The site on this target, a PIN domain-containing protein from Natrialbaceae, poses a problem of mixed chemistry. Aliphatic and aromatic side chains lie among many carboxylates and a few basic groups, so a binder has to cover nonpolar surface while accommodating the charges beside it.

Target sequence: MVLLDSTFLIDLFDEDDDAIAALETFDWRDASVSLITVTEVRRGLPEEKIEEFDSILREVGVVQYTIDEGHCALQEHKRLTEDKKSVDNLDLMVAATAIVADEPILTREPETYEPTQAQTQSY

Starting minibinder, 93 residues: RRRRLEDSDLGDAETPREFADRAKEFLDDFEEELGEEFGDNSKVIRIEFRLLKAQLIFEINRFSEENDVSEDEREDFADEIRDAADDILDRIN

Predicted structure:
Amino acid sequence: MVLLDSTFLIDLFDEDDDAIAALETFDWRDASVSLITVTEVRRGLPEEKIEEFDSILREVGVVQYTIDEGHCALQEHKRLTEDKKSVDNLDLMVAATAIVADEPILTREPETYEPTQAQTQSY
Amino acid sequence: RRRRLEDSDLGDAETPREFADRAKEFLDDFEEELGEEFGDNSKVIRIEFRLLKAQLIFEINRFSEENDVSEDEREDFADEIRDAADDILDRIN
Repeated sequence: MVLLDSTFLIDLFDEDDDAIAALETFDWRDASVSLITVTEVRRGLPEEKIEEFDSILREVGVVQYTIDEGHCALQEHKRLTEDKKSVDNLDLMVAATAIVADEPILTREPETYEPTQAQTQSY
Repeated sequence: RRRRLEDSDLGDAETPREFADRAKEFLDDFEEELGEEFGDNSKVIRIEFRLLKAQLIFEINRFSEENDVSEDEREDFADEIRDAADDILDRIN
């Protein structure tokens, strides 16, 4: 199973060839996405495109951001601070979601999560 | 997506050849359903169809591996599905 991030979803919605090819490497019905990511992508879309986006995601599992993810994000933040590193807050929350779910993040930009303990797969 | 591979007769296939033949029929049926559901929304239709294409390729590869099919023969079955799906995709504006 994989957790899809915003870069993958945007590329898929734009019918990017690499994102399309990646669809053959996993079962779409086993993919998941953070509610944080869904909100981030929807916020960037004109209203008429939101229904198209939501239709594409109807079989994907939406993972809620609970206290468990919050605890994980806090621990990651403390660890990064001790190492004098930083990750954008939303990216840290996505990484925490992936860590709690024990799923790699499918992303165009694996370097975004490199400071975290989240595993990534690029496409 | 209301289209479910579980609701199709794909699960009744006993050989990879039979699965590939049924997958091609499923692609045709799904194209008709998407047209009825989404009308003129070509982008959604294309993306939904690409998701189906990818799922069918995933399933034929798994089915072929479970049936000890050679890698060349497995690739041939997957290519048959891709070609059928791509022919349909070329017709979607």

Every structure here is computed, and every verdict on binding is a prediction from a modelled interface, not a measurement.

The binder initially docks mainly through helix 2, whose Ile47, Leu51 and Phe58 reach target Phe13, Leu23, Phe26, Trp28 and Ile56. Each mutant is made from the best design so far, the incumbent, and compared with it. Substitutions always refer to the binder.

## Mutant 1: Q55E, I57Y, R82Y

In binder helix 2, Gln55 grazes target Asp27, Trp28 and Arg29, while Ile57 rests on target Glu24. Binder Arg82, in helix 3, forms a salt bridge with that same glutamate.

The modelled interface deteriorates, and the starting design stays. No reliable pose emerges. Removing a cation and adding an anion near target acids may be unfavorable, but the three effects cannot be separated.

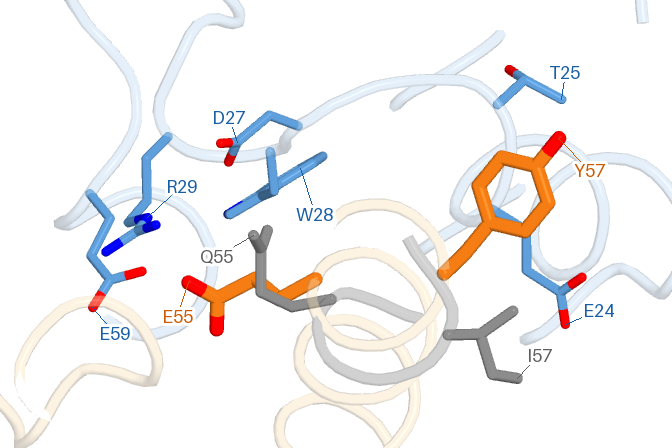
I57Y and Q55E are laid onto the earlier pose near target Glu24 and Asp27 to Arg29, with old side chains gray, new ones orange and target residues blue. Here and below, any dashes link polar atoms that lie close in one sampled model; the text follows the consensus of the predictions, so the two can differ.

## Mutant 2: K43E, K53A, F58E

All three positions lie in binder helix 2. Lys43 leans on target Phe13 and hydrogen-bonds to its backbone, Lys53 just reaches target Glu24, and Phe58 covers target Phe26 and Asp27.

The set is dropped because the modelled interface deteriorates. The binder's placement is uncertain, though extra negative charge facing an acidic surface and the loss of an aromatic ring are both plausible costs.

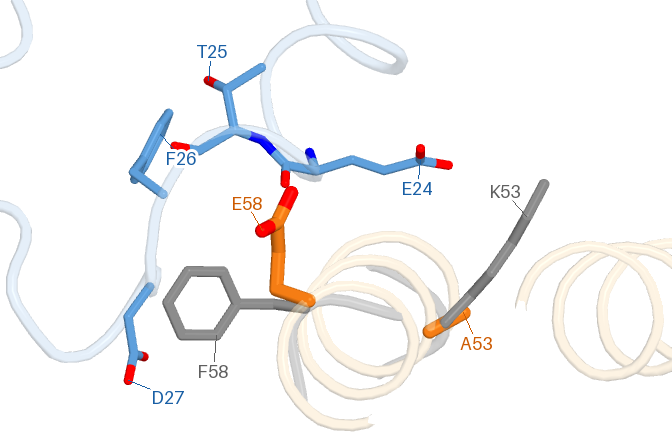
F58E and K53A are overlaid on the earlier pose beside target Glu24, Thr25, Phe26 and Asp27.

## Mutant 3: E48L

Binder Glu48, in helix 2, forms a salt bridge with target Arg58. The substitution trades its carboxylate for a branched hydrocarbon.

The modelled interface improves, and E48L is carried forward. Leu48 settles against target Ile56. Elsewhere, binder Ile47 gains contact with target Leu12, binder Leu51 with target Glu59, and binder Glu59 packs against target Arg29. Covering a nonpolar side chain is probably worth more here than an ion pair that must compete with water.

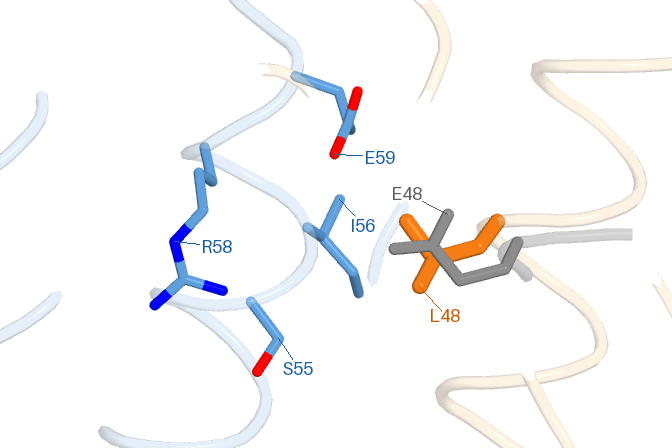
E48L is shown with target Ser55, Ile56, Arg58 and Glu59.

## Mutant 4: N41H, A54I, F58E

Binder Asn41, in the loop before helix 2, hydrogen-bonds to target Glu52. Within the helix, Ala54 sits against target Leu23 and Glu24, and Phe58 lies over target Phe26 and Asp27.

Here the modelled interface deteriorates sharply, so the incumbent stands. Without a dependable pose, explanations are tentative: isoleucine may crowd the space alanine occupied, and glutamate would bring negative charge toward target Asp27.

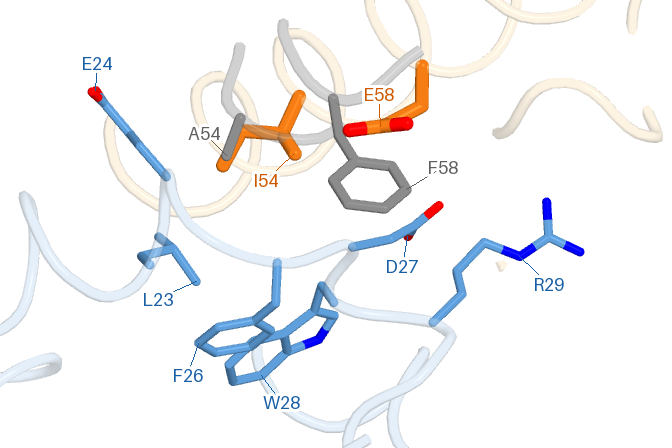
A54I and F58E appear with target Leu23, Glu24, Phe26, Asp27 and Trp28.

## Mutant 5: K43L, E59L, R82K

Binder Lys43 hydrogen-bonds to the backbone of target Phe13. Farther along helix 2, binder Glu59 pairs with target Arg29, while Arg82 in helix 3 pairs with target Glu24.

With these substitutions the modelled interface deteriorates, and none is kept. Leu43 touches target Phe13 and Glu15 but cannot make the hydrogen bond, and Leu59 and Lys82 only skim their former partners. Binder Ile47 also loses target Phe13, and binder Ala54 loses target Glu24. The lost polar interactions probably outweigh the added hydrocarbon.

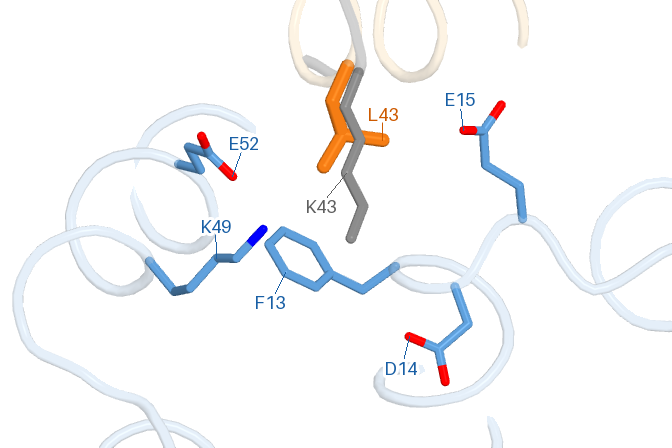
K43L is drawn among target Phe13, Asp14, Glu15, Lys49 and Glu52.

## Mutant 6: R2W, R3Y, F38A, K43A

In the binder's N-terminal loop, Arg2 brushes target Arg58 and Glu59, while Arg3 hydrogen-bonds to the backbone of target Arg29 and contacts target Glu59 and Val60. Binder Phe38, in helix 1, meets target Ser55, and binder Lys43 holds the backbone of target Phe13.

The modelled interface deteriorates severely, and the mutant is discarded. No trustworthy docking results, perhaps because hydrogen-bond donors at separate ends of the site are replaced together.

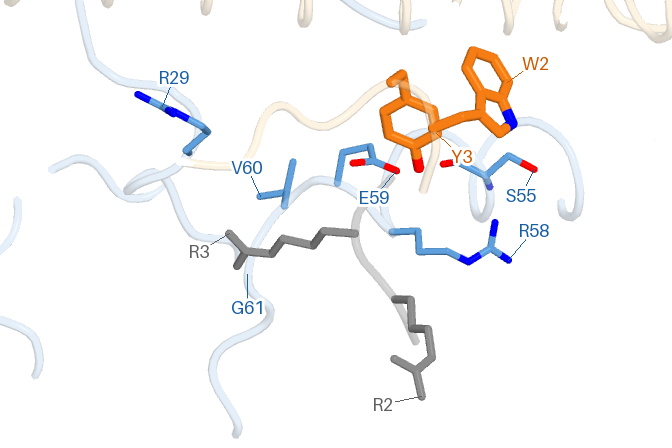
R3Y and R2W are superposed on the earlier pose near target Arg29, Arg58, Glu59 and Val60.

## Mutant 7: R3V, N41S, L48D, A54P

In the binder's loops, Arg3 hydrogen-bonds to the backbone of target Arg29, and Asn41 to target Glu52. In helix 2, Leu48 covers target Ile56, and Ala54 meets target Leu23 and Glu24.

The incumbent remains, as the modelled interface deteriorates greatly. The pose is unresolved. Aspartate would put charge against a nonpolar partner, and proline could distort the helix, but neither can be singled out.

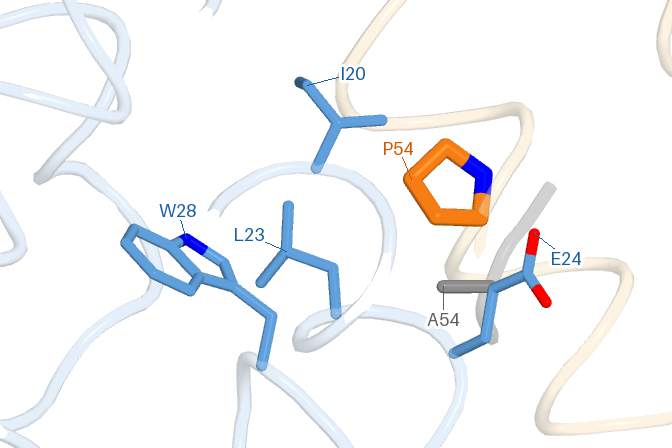
A54P is shown beside target Ile20, Leu23, Glu24 and Trp28.

## Mutant 8: K43R, I47L, R50Y

These positions occupy successive turns of binder helix 2. Lys43 engages target Phe13, Ile47 contacts target Leu12, Phe13, Glu15 and Ile56, and Arg50 lies against target Ile20.

The modelled interface improves, and all three join the incumbent. Arg43 keeps the backbone hydrogen bond and adds a salt bridge to target Glu52, despite approaching target Lys49. Leu47 retains the nonpolar partners, while Tyr50 contacts target Ile20 and hydrogen-bonds to target Glu15. The gain likely comes from adding polar interactions while preserving packing, though each substitution's share is unknown.

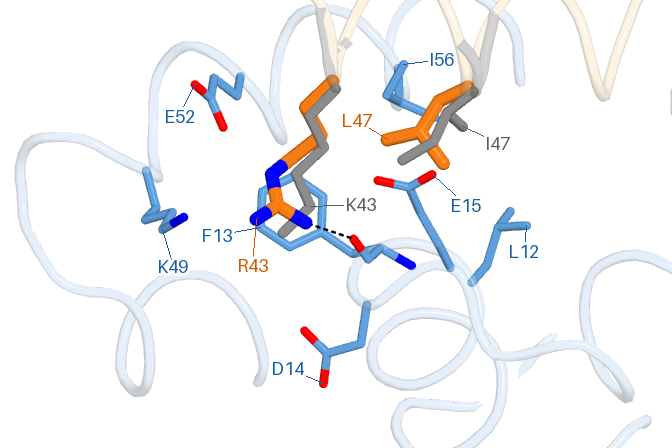
K43R and I47L appear with target Leu12 to Glu15, Lys49, Glu52 and Ile56.

## Mutant 9: R2Y, L5Y, Q55P, E59D

In the binder's N-terminal loop, Arg2 and Leu5 make glancing contact with target Glu59 and Arg29, respectively. In helix 2, Gln55 now rests on target Trp28 and Arg29, and binder Glu59 pairs with that arginine.

This combination is set aside: the modelled interface deteriorates. Tyr2 reaches target Trp28 and Glu59, Tyr5 meets target Arg29, Pro55 keeps the same neighbors, and Asp59 preserves the salt bridge. These contacts do not explain the loss, although proline may strain the helix.

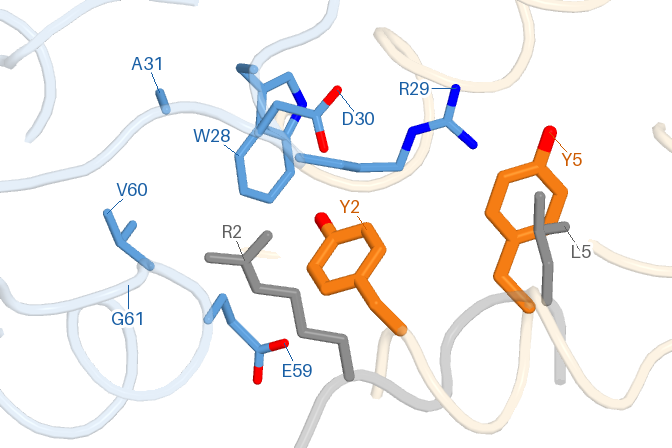
R2Y and L5Y are drawn near target Trp28, Arg29, Glu59 and Val60.

## Mutant 10: L5I, A54G, Q55R, I57V

Binder Leu5 scarcely reaches target Arg29 from its loop. Along helix 2, Ala54 contacts target Leu23 and Glu24, Gln55 contacts target Trp28 and Arg29, and Ile57 contacts target Glu24.

This mutant becomes the incumbent, since the modelled interface improves. Ile5 lies against target Trp28 and Glu59 and makes a backbone hydrogen bond to the latter. Binder Arg3 gains hydrogen bonds to the backbones of target Arg29 and Glu59. Gly54 makes little contact, while Arg55 and Val57 keep their predecessors' partners, leaving Arg55 near the like charge of target Arg29. A better seated N-terminal loop may account for the gain, but no single substitution can be credited.

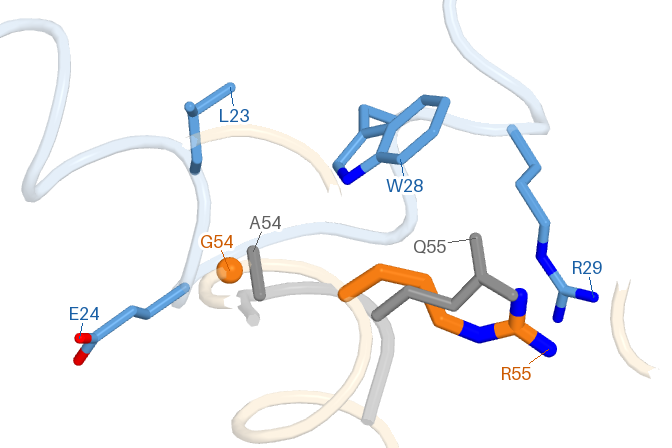
Q55R and A54G are shown with target Leu23, Glu24, Trp28 and Arg29.

## Mutant 11: R2H, N41S, R46H, V57H

The binder's loop residues Arg2 and Asn41 lightly touch target Arg58 and Glu52, respectively. In helix 2, Arg46 forms a salt bridge with target Glu15, and Val57 abuts target Glu24.

The modelled interface deteriorates steeply, and nothing is retained. The binder cannot be placed reliably. Histidine, usually neutral, is probably a poor replacement in the salt bridge, though the other substitutions may contribute.

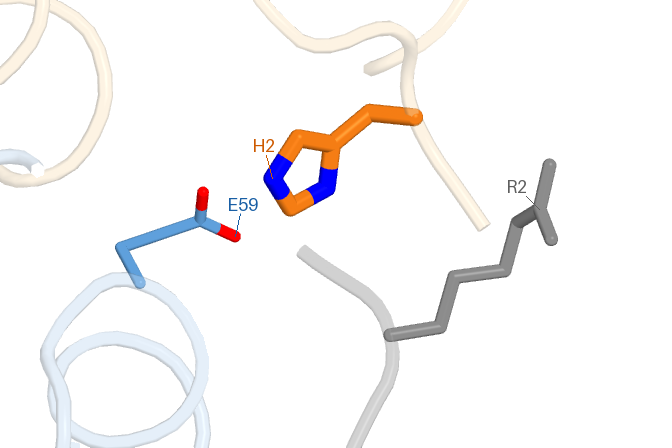
R2H is laid onto the earlier pose next to target Glu59.

## Mutant 12: R46M

Binder Arg46, the helix 2 partner of target Glu15, changes alone to a long but uncharged side chain.

The modelled interface deteriorates, so arginine stays. Met46 hardly contacts target Glu15, and binder Arg43 loses a salt bridge that it makes with target Asp14 in the incumbent. This acidic patch appears to need positive charge, which length alone cannot replace.

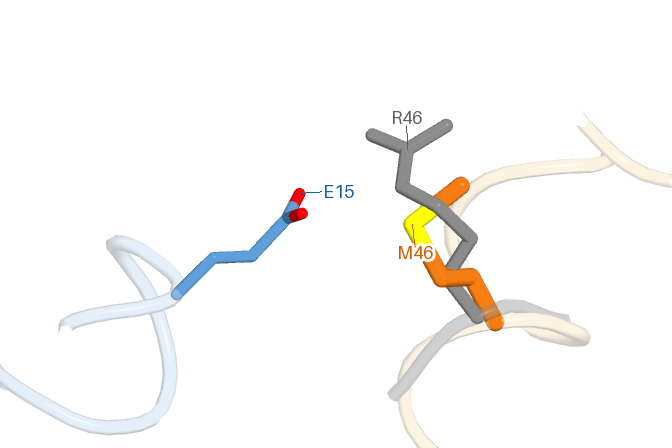
R46M is shown with target Glu15.

## Mutant 13: R1K

At the tip of the binder's N-terminal loop, Arg1 lies against target Arg58. Lysine preserves its charge.

The modelled interface is essentially unchanged, and the incumbent keeps its place. Lys1 finds no lasting partner, which suggests that this terminal contact contributes little.

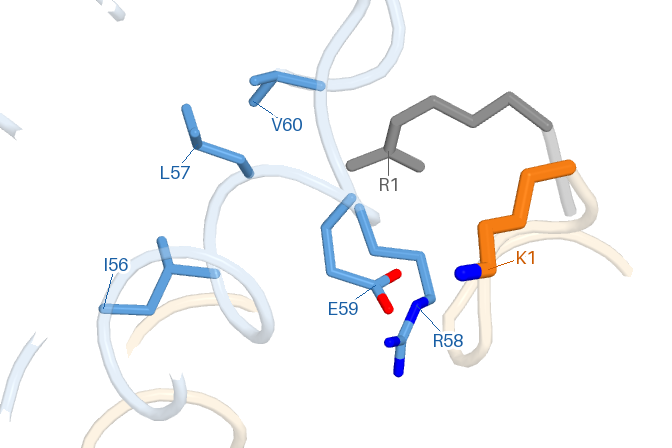
R1K appears beside target Ile56 to Val60.

## Mutant 14: Y50E, V57I, F58I

In binder helix 2, Tyr50 hydrogen-bonds to target Glu15 and contacts target Ile20. Val57 touches target Glu24, and Phe58 spans target Glu24 to Asp27.

All three are rejected as the modelled interface deteriorates markedly. Glu50 keeps target Ile20 but loses Glu15, Ile57 still meets target Glu24, and Ile58 reaches only target Glu24 and Phe26. The pose shifts, and binder Arg3 loses its hydrogen bonds to the target backbone. Removing both rings while adding an acid plausibly unseats the helix.

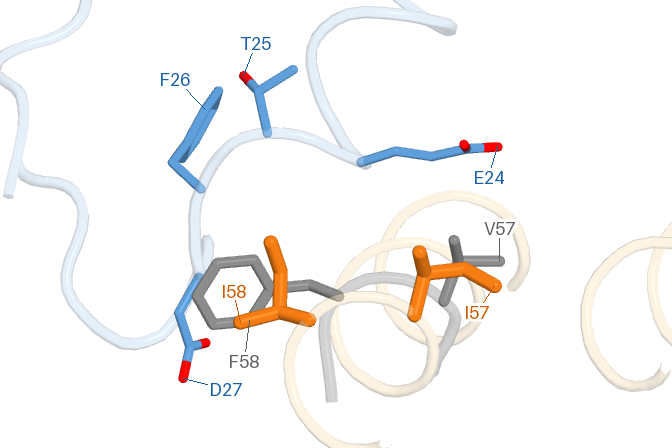
F58I and V57I are drawn with target Glu24, Thr25, Phe26 and Asp27.

## Mutant 15: R3H, L48F, V57I, E59P

From its loop, binder Arg3 hydrogen-bonds to the backbones of target Arg29 and Glu59. In helix 2, Leu48 contacts target Ile56 and Glu59, Val57 meets target Glu24, and binder Glu59 pairs with target Arg29.

The modelled interface deteriorates, leaving the incumbent in place. His3 bonds instead to the backbone of target Arg58, Phe48 adds contact with target Ser55, Ile57 keeps the same partner, and Pro59 loses the salt bridge. The extra packing apparently fails to offset the lost polar links or possible helix strain.

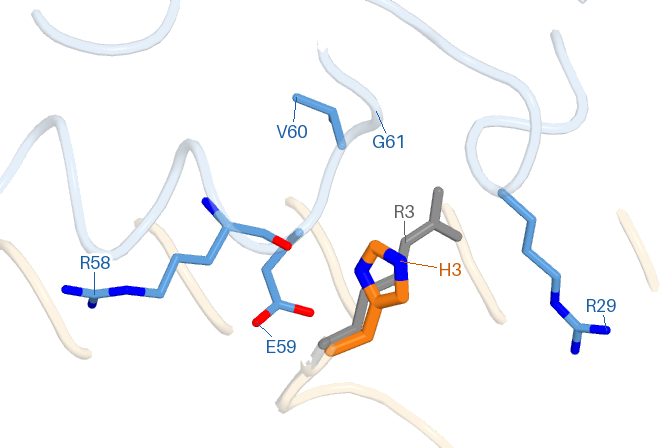
R3H is shown near target Arg29 and Arg58 to Gly61.

## Mutant 16: G54H

Binder Gly54, in helix 2, has only faint contact with target Leu23, Glu24 and Trp28. Histidine introduces a ring there.

The modelled interface deteriorates drastically, and glycine is kept. No credible pose remains. The helix probably passes too close to the target to admit a large side chain, which fits alanine being tolerated and the poor showing of the mutants carrying isoleucine or proline here.

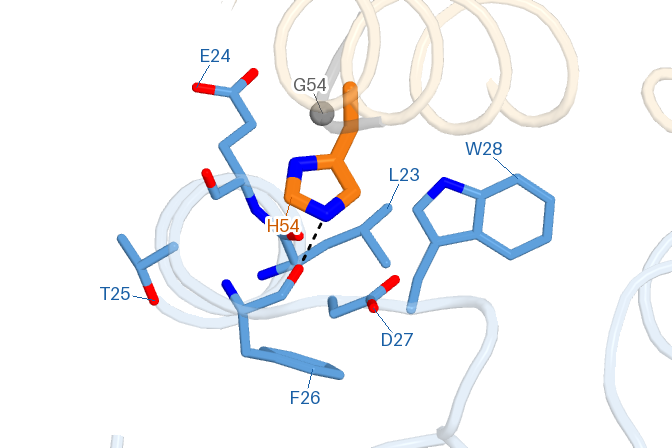
G54H appears with target Leu23 to Trp28.

## Mutant 17: R82D

Binder Arg82 reaches from helix 3 to form a salt bridge with target Glu24. Aspartate reverses its charge.

With this reversal the modelled interface deteriorates, and it is not adopted. Asp82 sits near the like charge of target Glu24. Binder Asn41 gains a hydrogen bond to target Glu52, while binder Leu48 loses target Glu59. Exchanging attraction for repulsion is the likely cause.

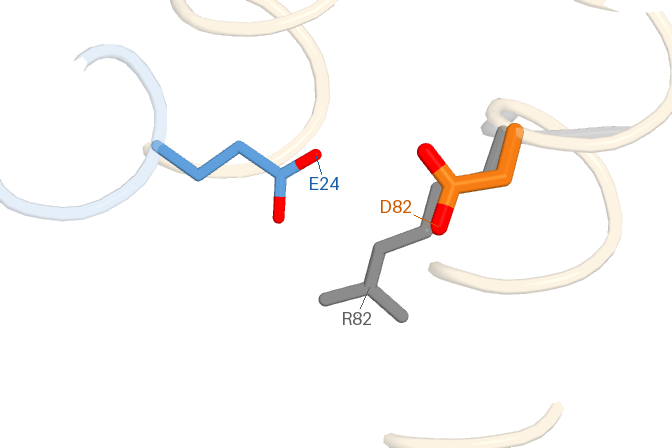
R82D is shown with target Glu24.

## The final design

The best design overall is mutant 10, which carries L5I, K43R, I47L, E48L, R50Y, A54G, Q55R and I57V. Its modelled interface improves greatly on the start and is predicted with confidence.

Final sequence: RRRRIEDSDLGDAETPREFADRAKEFLDDFEEELGEEFGDNSRVIRLLFYLLKGRLVFEINRFSEENDVSEDEREDFADEIRDAADDILDRIN

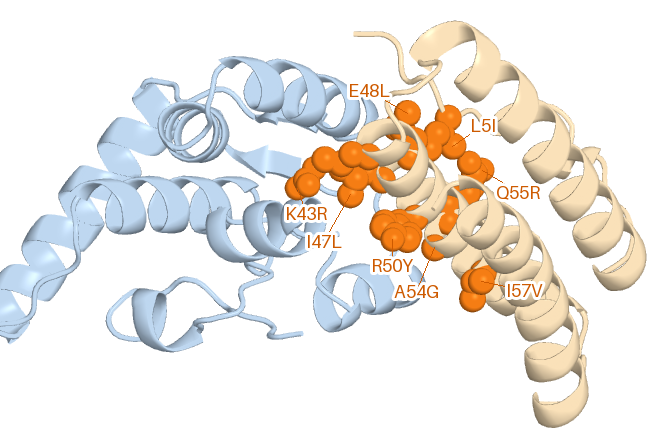
The whole final complex shows the target in pale blue and the binder in pale orange, with side chains that differ from the start as orange spheres.

## What this target wants

The predictions favor a binder helix with a nonpolar center. Leucines at 47, 48 and 51 cover target Phe13, Ile56, Leu23 and Trp28, and the advantage of leucine over glutamate at 48 is seen in isolation. Aromatic side chains appear to suit binder positions 50 and 58, with tyrosine reaching target Glu15 and Ile20 and phenylalanine spanning target Glu24 to Asp27, although that evidence comes from combined substitutions. Binder position 54 is best kept very small.

Around this center, the predictions favor binder arginines facing target acids: 43 toward Asp14 and Glu52, 46 toward Glu15, and 82 toward Glu24, the last two supported by single substitutions. Binder Glu59 answers target Arg29, while binder Arg3 and Ile5 appear to secure the N-terminal loop through hydrogen bonds and packing. Position 1 accepts either arginine or lysine.

The predictions disfavor bulk at binder position 54, loss of charge at 46 and an acid at 82. Less directly, they also argue against proline in helix 2 and acids at 43, 50 or 58.